Mutating a nanobody against a bacterial effector binding domain

The target, the effector binding domain of a Microbacteriaceae transcription activator: MRQISYRRVEPVTVYAARIDAPGPGPDNVGPAIATVMPAFNEALIDAGRPLLEPGIFWYEPHDDSPELTVHVSFRAEDPPVPGDGYEVVTLPAVDTMAVLVHAGDMTGIGDSWGRLMEGVAADGYRIVGPCREVYLEAGDPEPGPDWVTELQAPVERG

The starting binder, a 118-residue nanobody: QVQLVESGGGLVRPGGSLRLSCAASGSTFPIYIMGWYRQAPGKQRELVARILRNGRTIYADSVKGRFTISRDNAKNAVYLQMNSLKPEDTAVYYCNAAPRWLPFREYWGQGTQVTVSS

The predicted pose of the binder on its target:
């Protein structure tokens, strides 16, 4: 049973930080997140910014290296407040976002991404932009069995 | 489902050569990164070489000048020419591949043994 849905995603303004990971995969991306998140959380707290849900991570592969930029973020207040140690970024609208829900902790998230890619290809789509992880249900900062994460991939026909 | 199949391992004397091959099957989209890792007994798996779809290569320092990675994009295949082999090159060599856009998805082969011994 396939669990992929397609919808338009509206723009969202976030407070964000970034770090380069040496490549894809949990052994590269996990440590990059673990490095950037504590400083980012501290910067938001020091600036007096609330940590507003959802958290949104997005990933930008490089053209000339196996590296990717890992972006971590929380939704920004309206209006956003600039500060040190984080950026104000507006994620663009996406006309067709392929969406698959990953339930639980981060175990097996690579398999969930694999199922998303296979499913969009089977539906006649191709991924055309940076993928996002949107943390819909995240109680404590540590992932747990009650977490719900949307895997989002911008797609086009062809 | 993407599957990676390695071949070309074996036993060789120091100073010898081997050529590893790996083909990806079952992919309906381009594979952006292909490469080789190795794991010697009692050690962590380490990068040997990577090659991007555009031909850009990255090598571990320990193999530069001795190993050459190449790929055939039409066949979804990657090759590792290993020259001037040393006993410290003894390891299981794993083929690895990843698509462009996905942060956590990568594919691994089951590995092929390379043994360099006199």
């Amino acid at each position: 049973m396939r669990q992929i849905s397609y919808r338009r995603v509206e723009p969202v303004t976030v407070y964000a930080a970034r770090i380069d990971a040496p490549g894809p995969g949990p052994d590269n991306v996990g440590p990059a997140i673990a490095t950037v998140m504590p400083a980012f959380n501290e910067a938001l707290i020091d600036a007096g910014r609330p940590l507003l849900e959802p958290g949104i991570f997005w990933y930008e592969p490089h053209d000339d290296s196996p590296e990717l930029t890992v972006h971590v973020s929380f939704r920004a207040e309206d209006p956003p407040v600039p500060g040190d140690g984080y950026e104000v970024v507006t994620l663009p609208a996406v006309d067709t976002m392929a969406v698959l829900v990953h339930a639980g902790d981060m175990t097996g998230i690579g398999d969930s991404w694999g199922r998303l890619m296979e499913g969009v290809a089977a539906d006649g789509y191709r991924i055309v932009g940076p993928c996002r992880e949107v943390y819909l249900e995240a109680g404590d900062p540590e992932p747990g069995p009650d977490w719900v994460t949307e895997l989002q991939a911008p797609v086009e026909r062809g | 489902q993407v599957q990676l199949v390695e071949s070309g391992g074996g036993l060789v004397r120091p100073g010898g050569s081997l050529r590893l091959s790996c083909a990806a099957s079952g992919s309906t989209f381009p594979i952006y990164i292909m490469g080789w890792y190795r794991q010697a007994p009692g050690k962590q798996r380490e990068l040997v070489a990577r090659i991007l779809r555009n031909g850009r290569t990255i090598y571990a320092d320990s193999v530069k000048g001795r190993f050459t990675i190449s790929r055939d994009n039409a066949k979804n295949a990657v090759y590792l020419q290993m020259n001037s082999l040393k006993p410290e090159d003894t390891a299981v060599y794993y083929c690895n591949a990843a698509p462009r856009w996905l942060p956590f998805r990568e594919y691994w082969g089951q590995g092929t043994q390379v043994t360099v011994s006199s």

The site included two target loops, P22 to G25 and H62 to E67. Beside them lay a largely hydrophobic surface formed by helix residues V29, I109, W113 and M117, strand residues Y59 and P61, and the stretch from I127 to E133. The binder's CDR1 and CDR2 mainly faced the loops, while CDR3 covered the hydrophobic surface. Numbering is sequential along each chain, without an antibody scheme.

All structures and effects were computed, not measured by experiment. Each mutant was made from the best design so far, called the parent.

The F29N, L52V, I58T mutant, modelled with the target, was seemingly no different as a binder. The smaller side chains still reached target M117, S65 and P66, though position 52 let go of D64. Binder N54 gained a hydrogen bond to the target D63 backbone as Y32 lost one, perhaps an even trade. The starting design remained the parent.

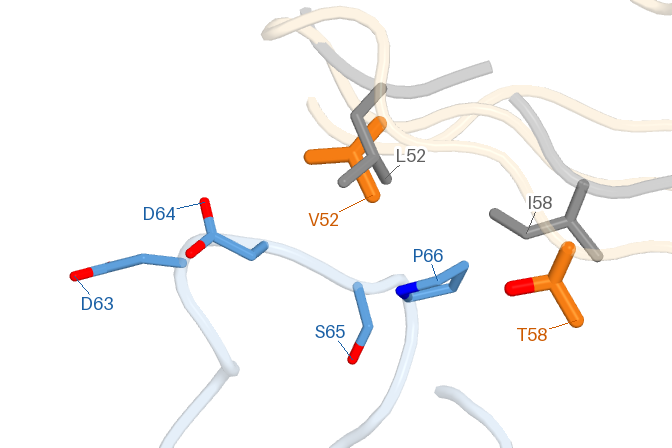
L52V and I58T beside target D63 to P66, with old side chains gray, new ones orange and target residues blue. Each close-up shows one of several predicted models, with close polar atoms joined by dashes; the description keeps to bonds found in a majority of the models.

With P103T introduced, binding was predicted to weaken greatly. The proline had rested against target Y59 and W113 and made a backbone hydrogen bond with G25, whereas the mutant could not be placed reliably. Proline restricts the backbone, so it may have held CDR3 in shape. It was kept.

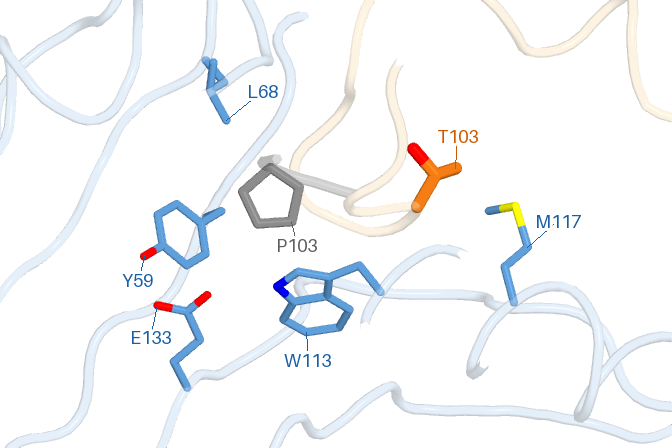
P103T laid onto the parent's pose, near target Y59, L68 and W113.

Modelling suggested that, upon E106H, the binder lost affinity. The glutamate had lain against target G25, and the histidine mutant's position was uncertain. That modest contact did not explain the loss, and the parent stood.

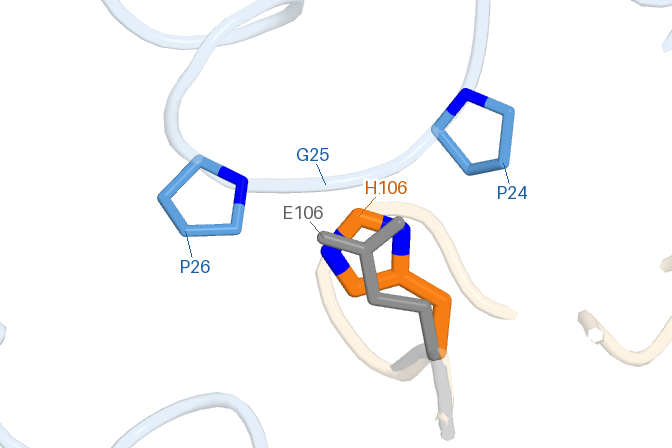
E106H beside target P24, G25 and P26.

In silico, the affinity of Y32N improved over the parent. The tyrosine had hydrogen-bonded to the backbone of target H62 and D63. The asparagine made no consistent contact, but binder N54 picked up a bond to the D63 backbone. Removing the ring may have let the loops settle closer, although that N54 bond had appeared earlier without a net gain. Y32N became the parent.

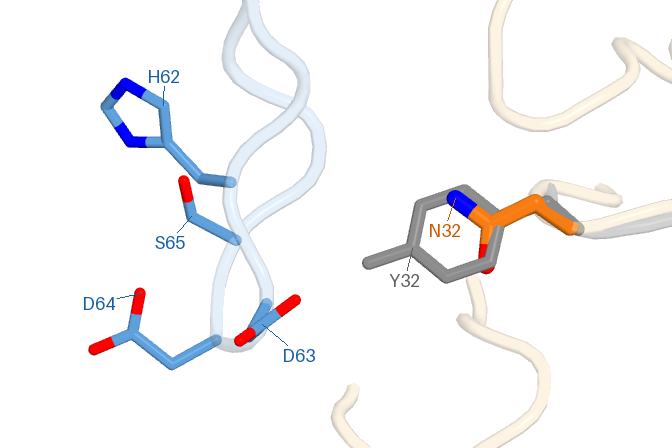
Y32N beside target H62 to S65.

With this parent as the baseline, I33V, R56G and F104I together lowered predicted affinity. Binder I33 had covered target P24 and P66, while valine only grazed P66. Glycine gave up the arginine's hydrogen bond to the target D64 backbone. F104 had spanned target P26, V29, M106, I109, W113 and E133, of which isoleucine kept V29 and W113. The losses could not be apportioned, and the mutant was dropped.

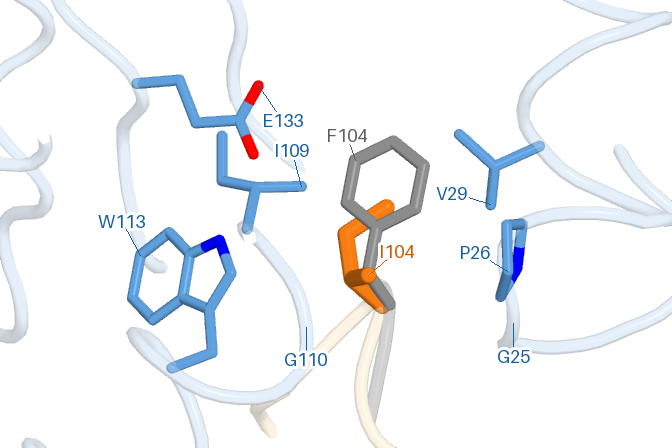
F104I near target P26, V29, I109 and W113.

Given R56G, L102N and R105L, computed binding fell sharply, and no dependable complex emerged. Besides removing the arginine next to target D64, the set put a polar amide where leucine had met target W113 and M117, and removed the salt bridge to target D111. Either CDR3 change could have been costly. None was carried forward.

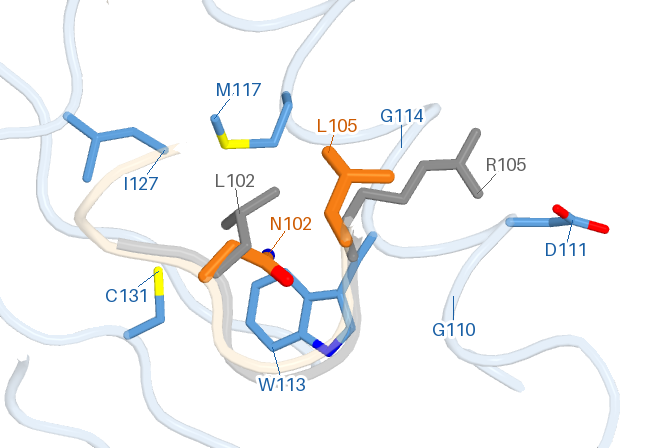
R105L and L102N near target D111, W113 and M117.

The F104I single mutant was seemingly a weaker binder in the model. Isoleucine reached target V29 and Y59 but none of the ring's other partners. Binder R50 and W101 also lost their hydrogen bonds to the backbone of target P22 and I127, and P103 left W113. Despite new contacts with target A121, C131 and L68, the binder appeared to sit less well. The parent kept F104.

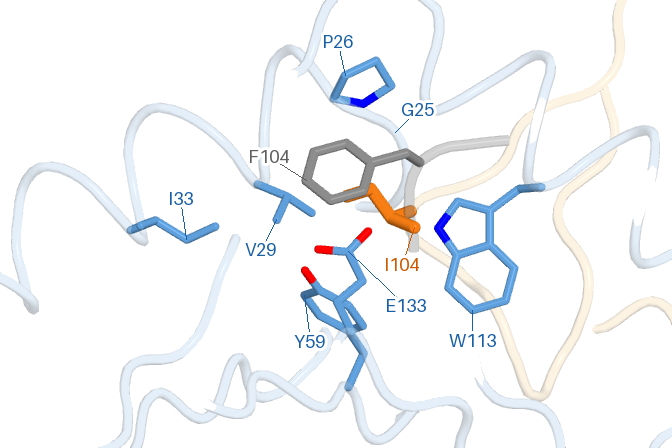
F104I near target V29, Y59 and W113.

If A98E was introduced, binding was expected to become far weaker. The alanine's methyl group had sat against target P24, and the mutant found no reliable position. A long, charged side chain probably could not fit this close, nonpolar contact. A98 stayed.

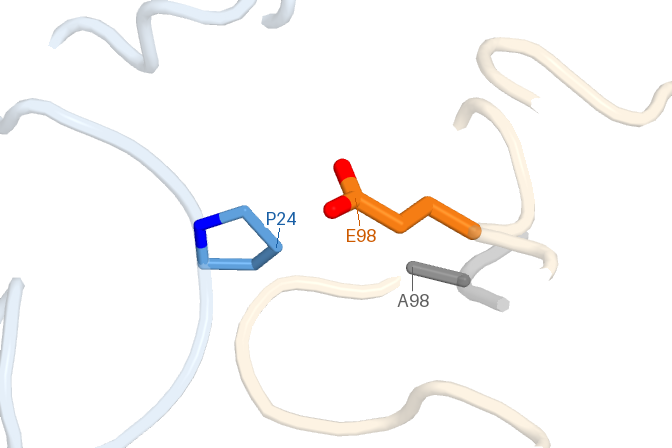
A98E beside target P24.

Modelling suggested that, upon R56A, P103E and F104G, the binder lost much of its affinity, with no credible arrangement on the target. The set removed the arginine at target D64, put a charge where proline had met Y59 and W113, and deleted the neighbouring ring. Lost packing and a looser CDR3 were plausible causes. The parent was unchanged.

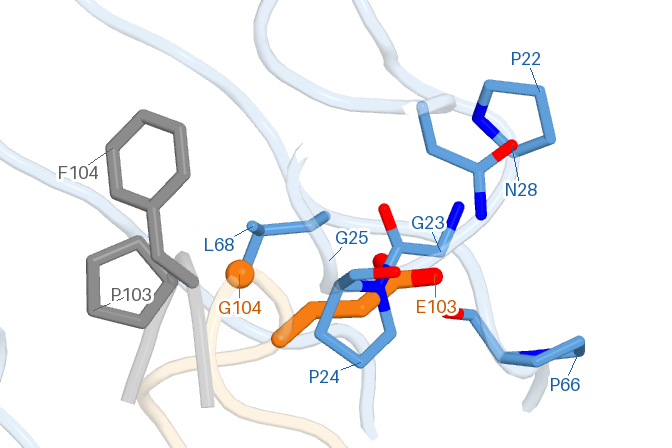
P103E and F104G laid onto the parent's pose, near target P22 to G25, P66 and L68.

In silico, the affinity of L102F declined steeply relative to the parent. Leucine had fitted against target W113 and M117, but the phenylalanine mutant could not be positioned with confidence. Both residues are hydrophobic, so size or shape was the likelier problem. The mutation was discarded.

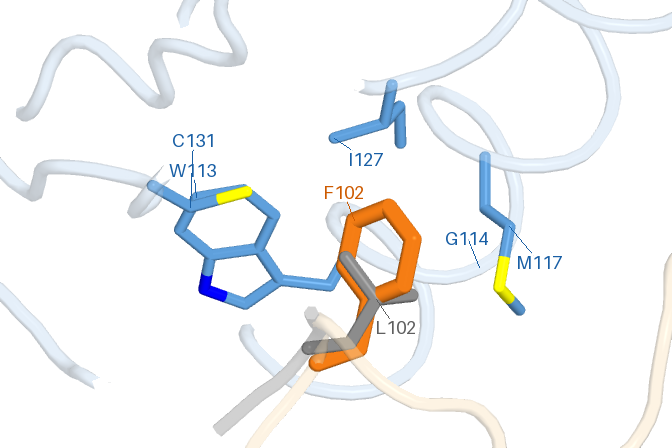
L102F near target W113, M117 and I127.

Against the same baseline, L52I kept predicted affinity about level. Like valine earlier, isoleucine held target S65 and P66 and released D64, suggesting that this last contact mattered little. The parent kept leucine.

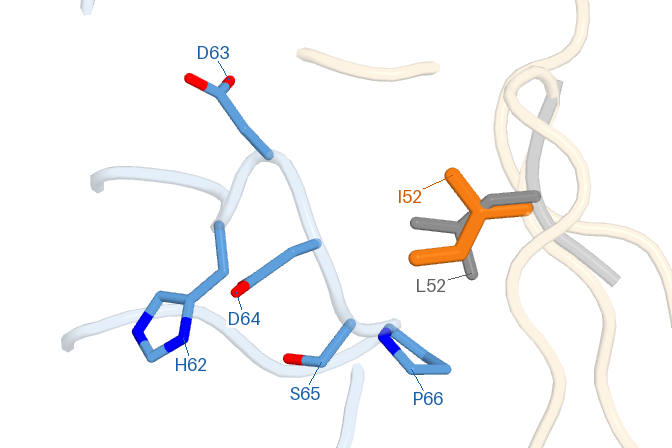
L52I beside target H62 to P66.

Given T28L, W101L and L102W, modelled binding dropped heavily, leaving no trustworthy complex. Binder T28 had only brushed target A121, but W101 had lain across target P61 and I127 to P130 and hydrogen-bonded to the I127 backbone. Leucine offers less surface and no side-chain donor, and tryptophan at 102 may have crowded the site. The set was dropped.

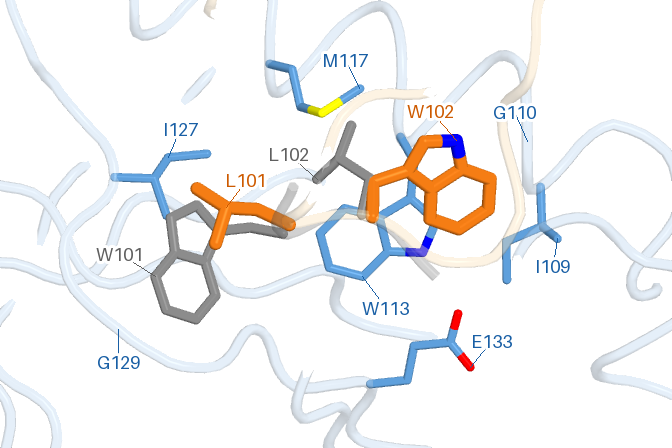
W101L and L102W near target W113, M117, I127 and G129.

The W101L, L102M, R105L mutant, modelled with the target, was seemingly a much weaker binder, and its placement was again uncertain. It lacked both the tryptophan over target I127 to P130 and the salt bridge to D111, so methionine at 102 could not be judged separately. The parent stood.

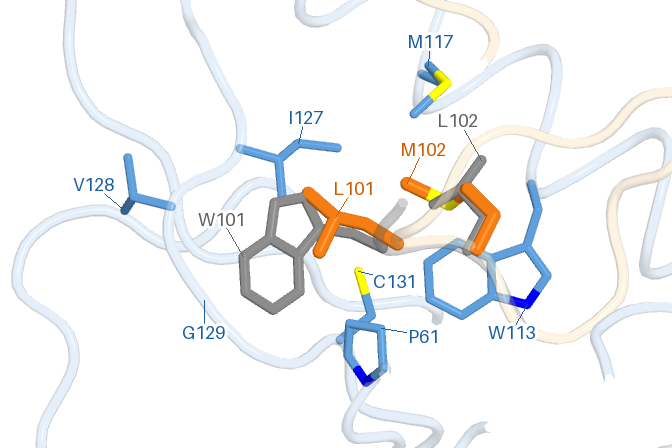
W101L and L102M near target P61, W113, M117 and I127.

With F104G introduced, binding was predicted to weaken severely. Glycine left nothing to fill the space between target V29, I109 and W113, and no convincing complex formed. Its flexibility may have added to the cost. F104 was kept.

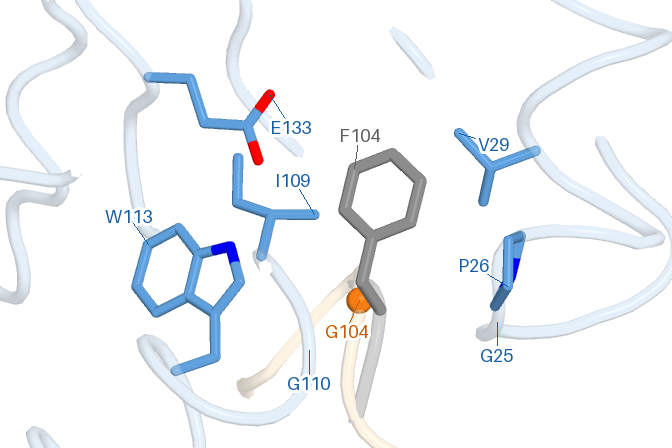
F104G near target P26, V29, I109 and W113.

Modelling suggested that, upon L52S, R56G and L102V, the binder gained affinity. Serine kept leucine's contacts with target S65 and P66 and added hydrogen bonds to the D63 and S65 backbone. Glycine lost the arginine's bond to D64, but binder N54 now bonded to both D63 and D64. Valine still met target W113 and M117, although binder P103 left W113. Small polar residues seemed to suit the loop's exposed backbone, but no mutation could be credited alone. All three entered the parent.

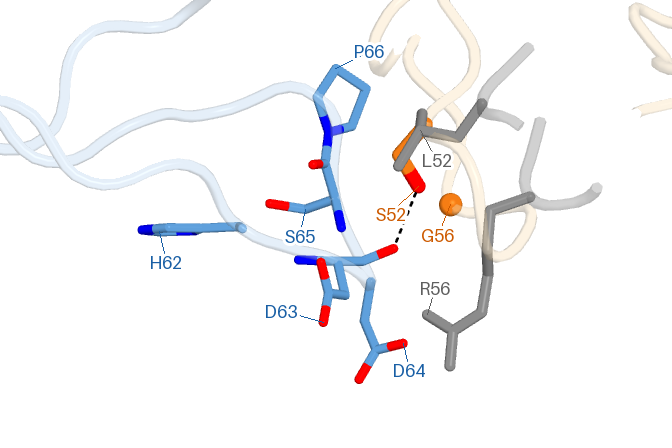
L52S and R56G beside target H62 to P66.

In silico, the affinity of F104I improved over this new parent. The ring had contacted target P26, V29, Y59, I109, W113 and E133. Isoleucine kept V29, Y59 and W113, and binder E106 gained target P24. The same mutation had been unfavourable before, so its effect depended on the rest of the binder. The nearby V102 may have let CDR3 seat differently, though the contacts did not establish this. F104I was carried forward.

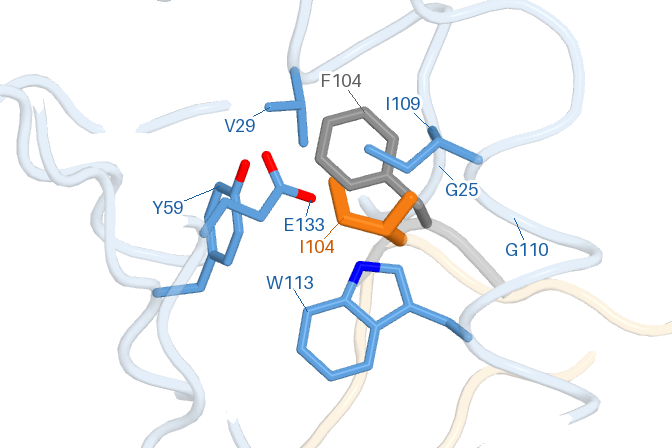
F104I near target V29, Y59, W113 and E133.

With that parent as the baseline, I33R, I51L and Y107D greatly lowered predicted affinity and left the binder without a dependable position. Binder I51 and Y107 had scarcely reached the target, whereas I33 had sat against target P24 and P66. Arginine between these prolines was a likely mismatch, but the other mutations could have disturbed the fold. None was kept.

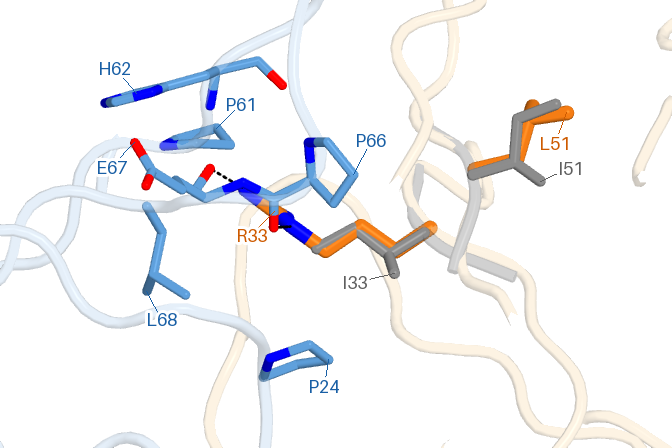
I33R and I51L near target P24 and P66.

Given R50N, N54L and T57V, computed binding stayed about level. N50 kept the hydrogen bond to the target P22 backbone and the P66 contact, while losing G23 and P24. L54 preserved the bond to target D63, which ran backbone to backbone, and position 57 remained marginal. The parent was retained.

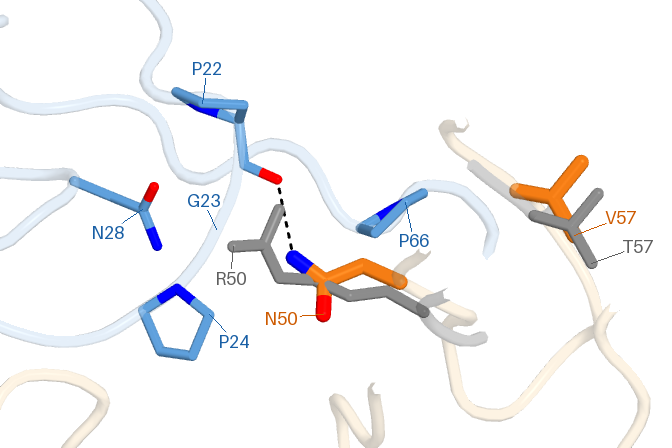
R50N and T57V near target P22 to P24 and P66.

The best design carried Y32N, L52S, R56G, L102V and F104I. It was predicted to bind far better than the start, with a confidently modelled interface in which binder N32 did hydrogen-bond to the target H62 backbone.

Its sequence: QVQLVESGGGLVRPGGSLRLSCAASGSTFPINIMGWYRQAPGKQRELVARISRNGGTIYADSVKGRFTISRDNAKNAVYLQMNSLKPEDTAVYYCNAAPRWVPIREYWGQGTQVTVSS

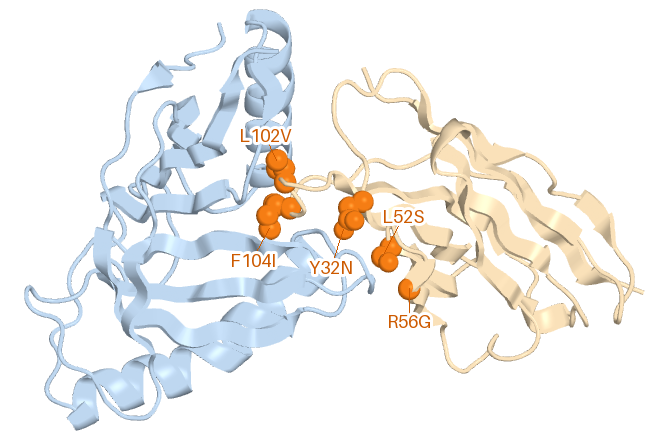
The final complex, target pale blue and binder pale orange, with side chains that differ from the start as orange spheres.

Overall, the predictions favoured a closely fitted, mostly hydrophobic CDR3: alanine at 98 against target P24, valine or leucine at 102 against W113 and M117, and proline at 103 by G25 and Y59. Position 104 needed a hydrophobic side chain facing target V29, with phenylalanine or isoleucine preferred according to background. Binder W101 over target I127 to P130, R105 paired with D111, and I33 against P24 and P66 looked worth keeping, though each was changed only in combination.

Along target H62 to P66, the predictions favoured smaller residues and hydrogen bonds to the backbone, as with binder N32 and the combination of S52 and G56. Binder positions 29, 50, 54, 57 and 58 tolerated the combinations tried. The changes to avoid were a charge at 98, a large ring at 102, loss of the proline at 103, glycine at 104 and histidine at 106.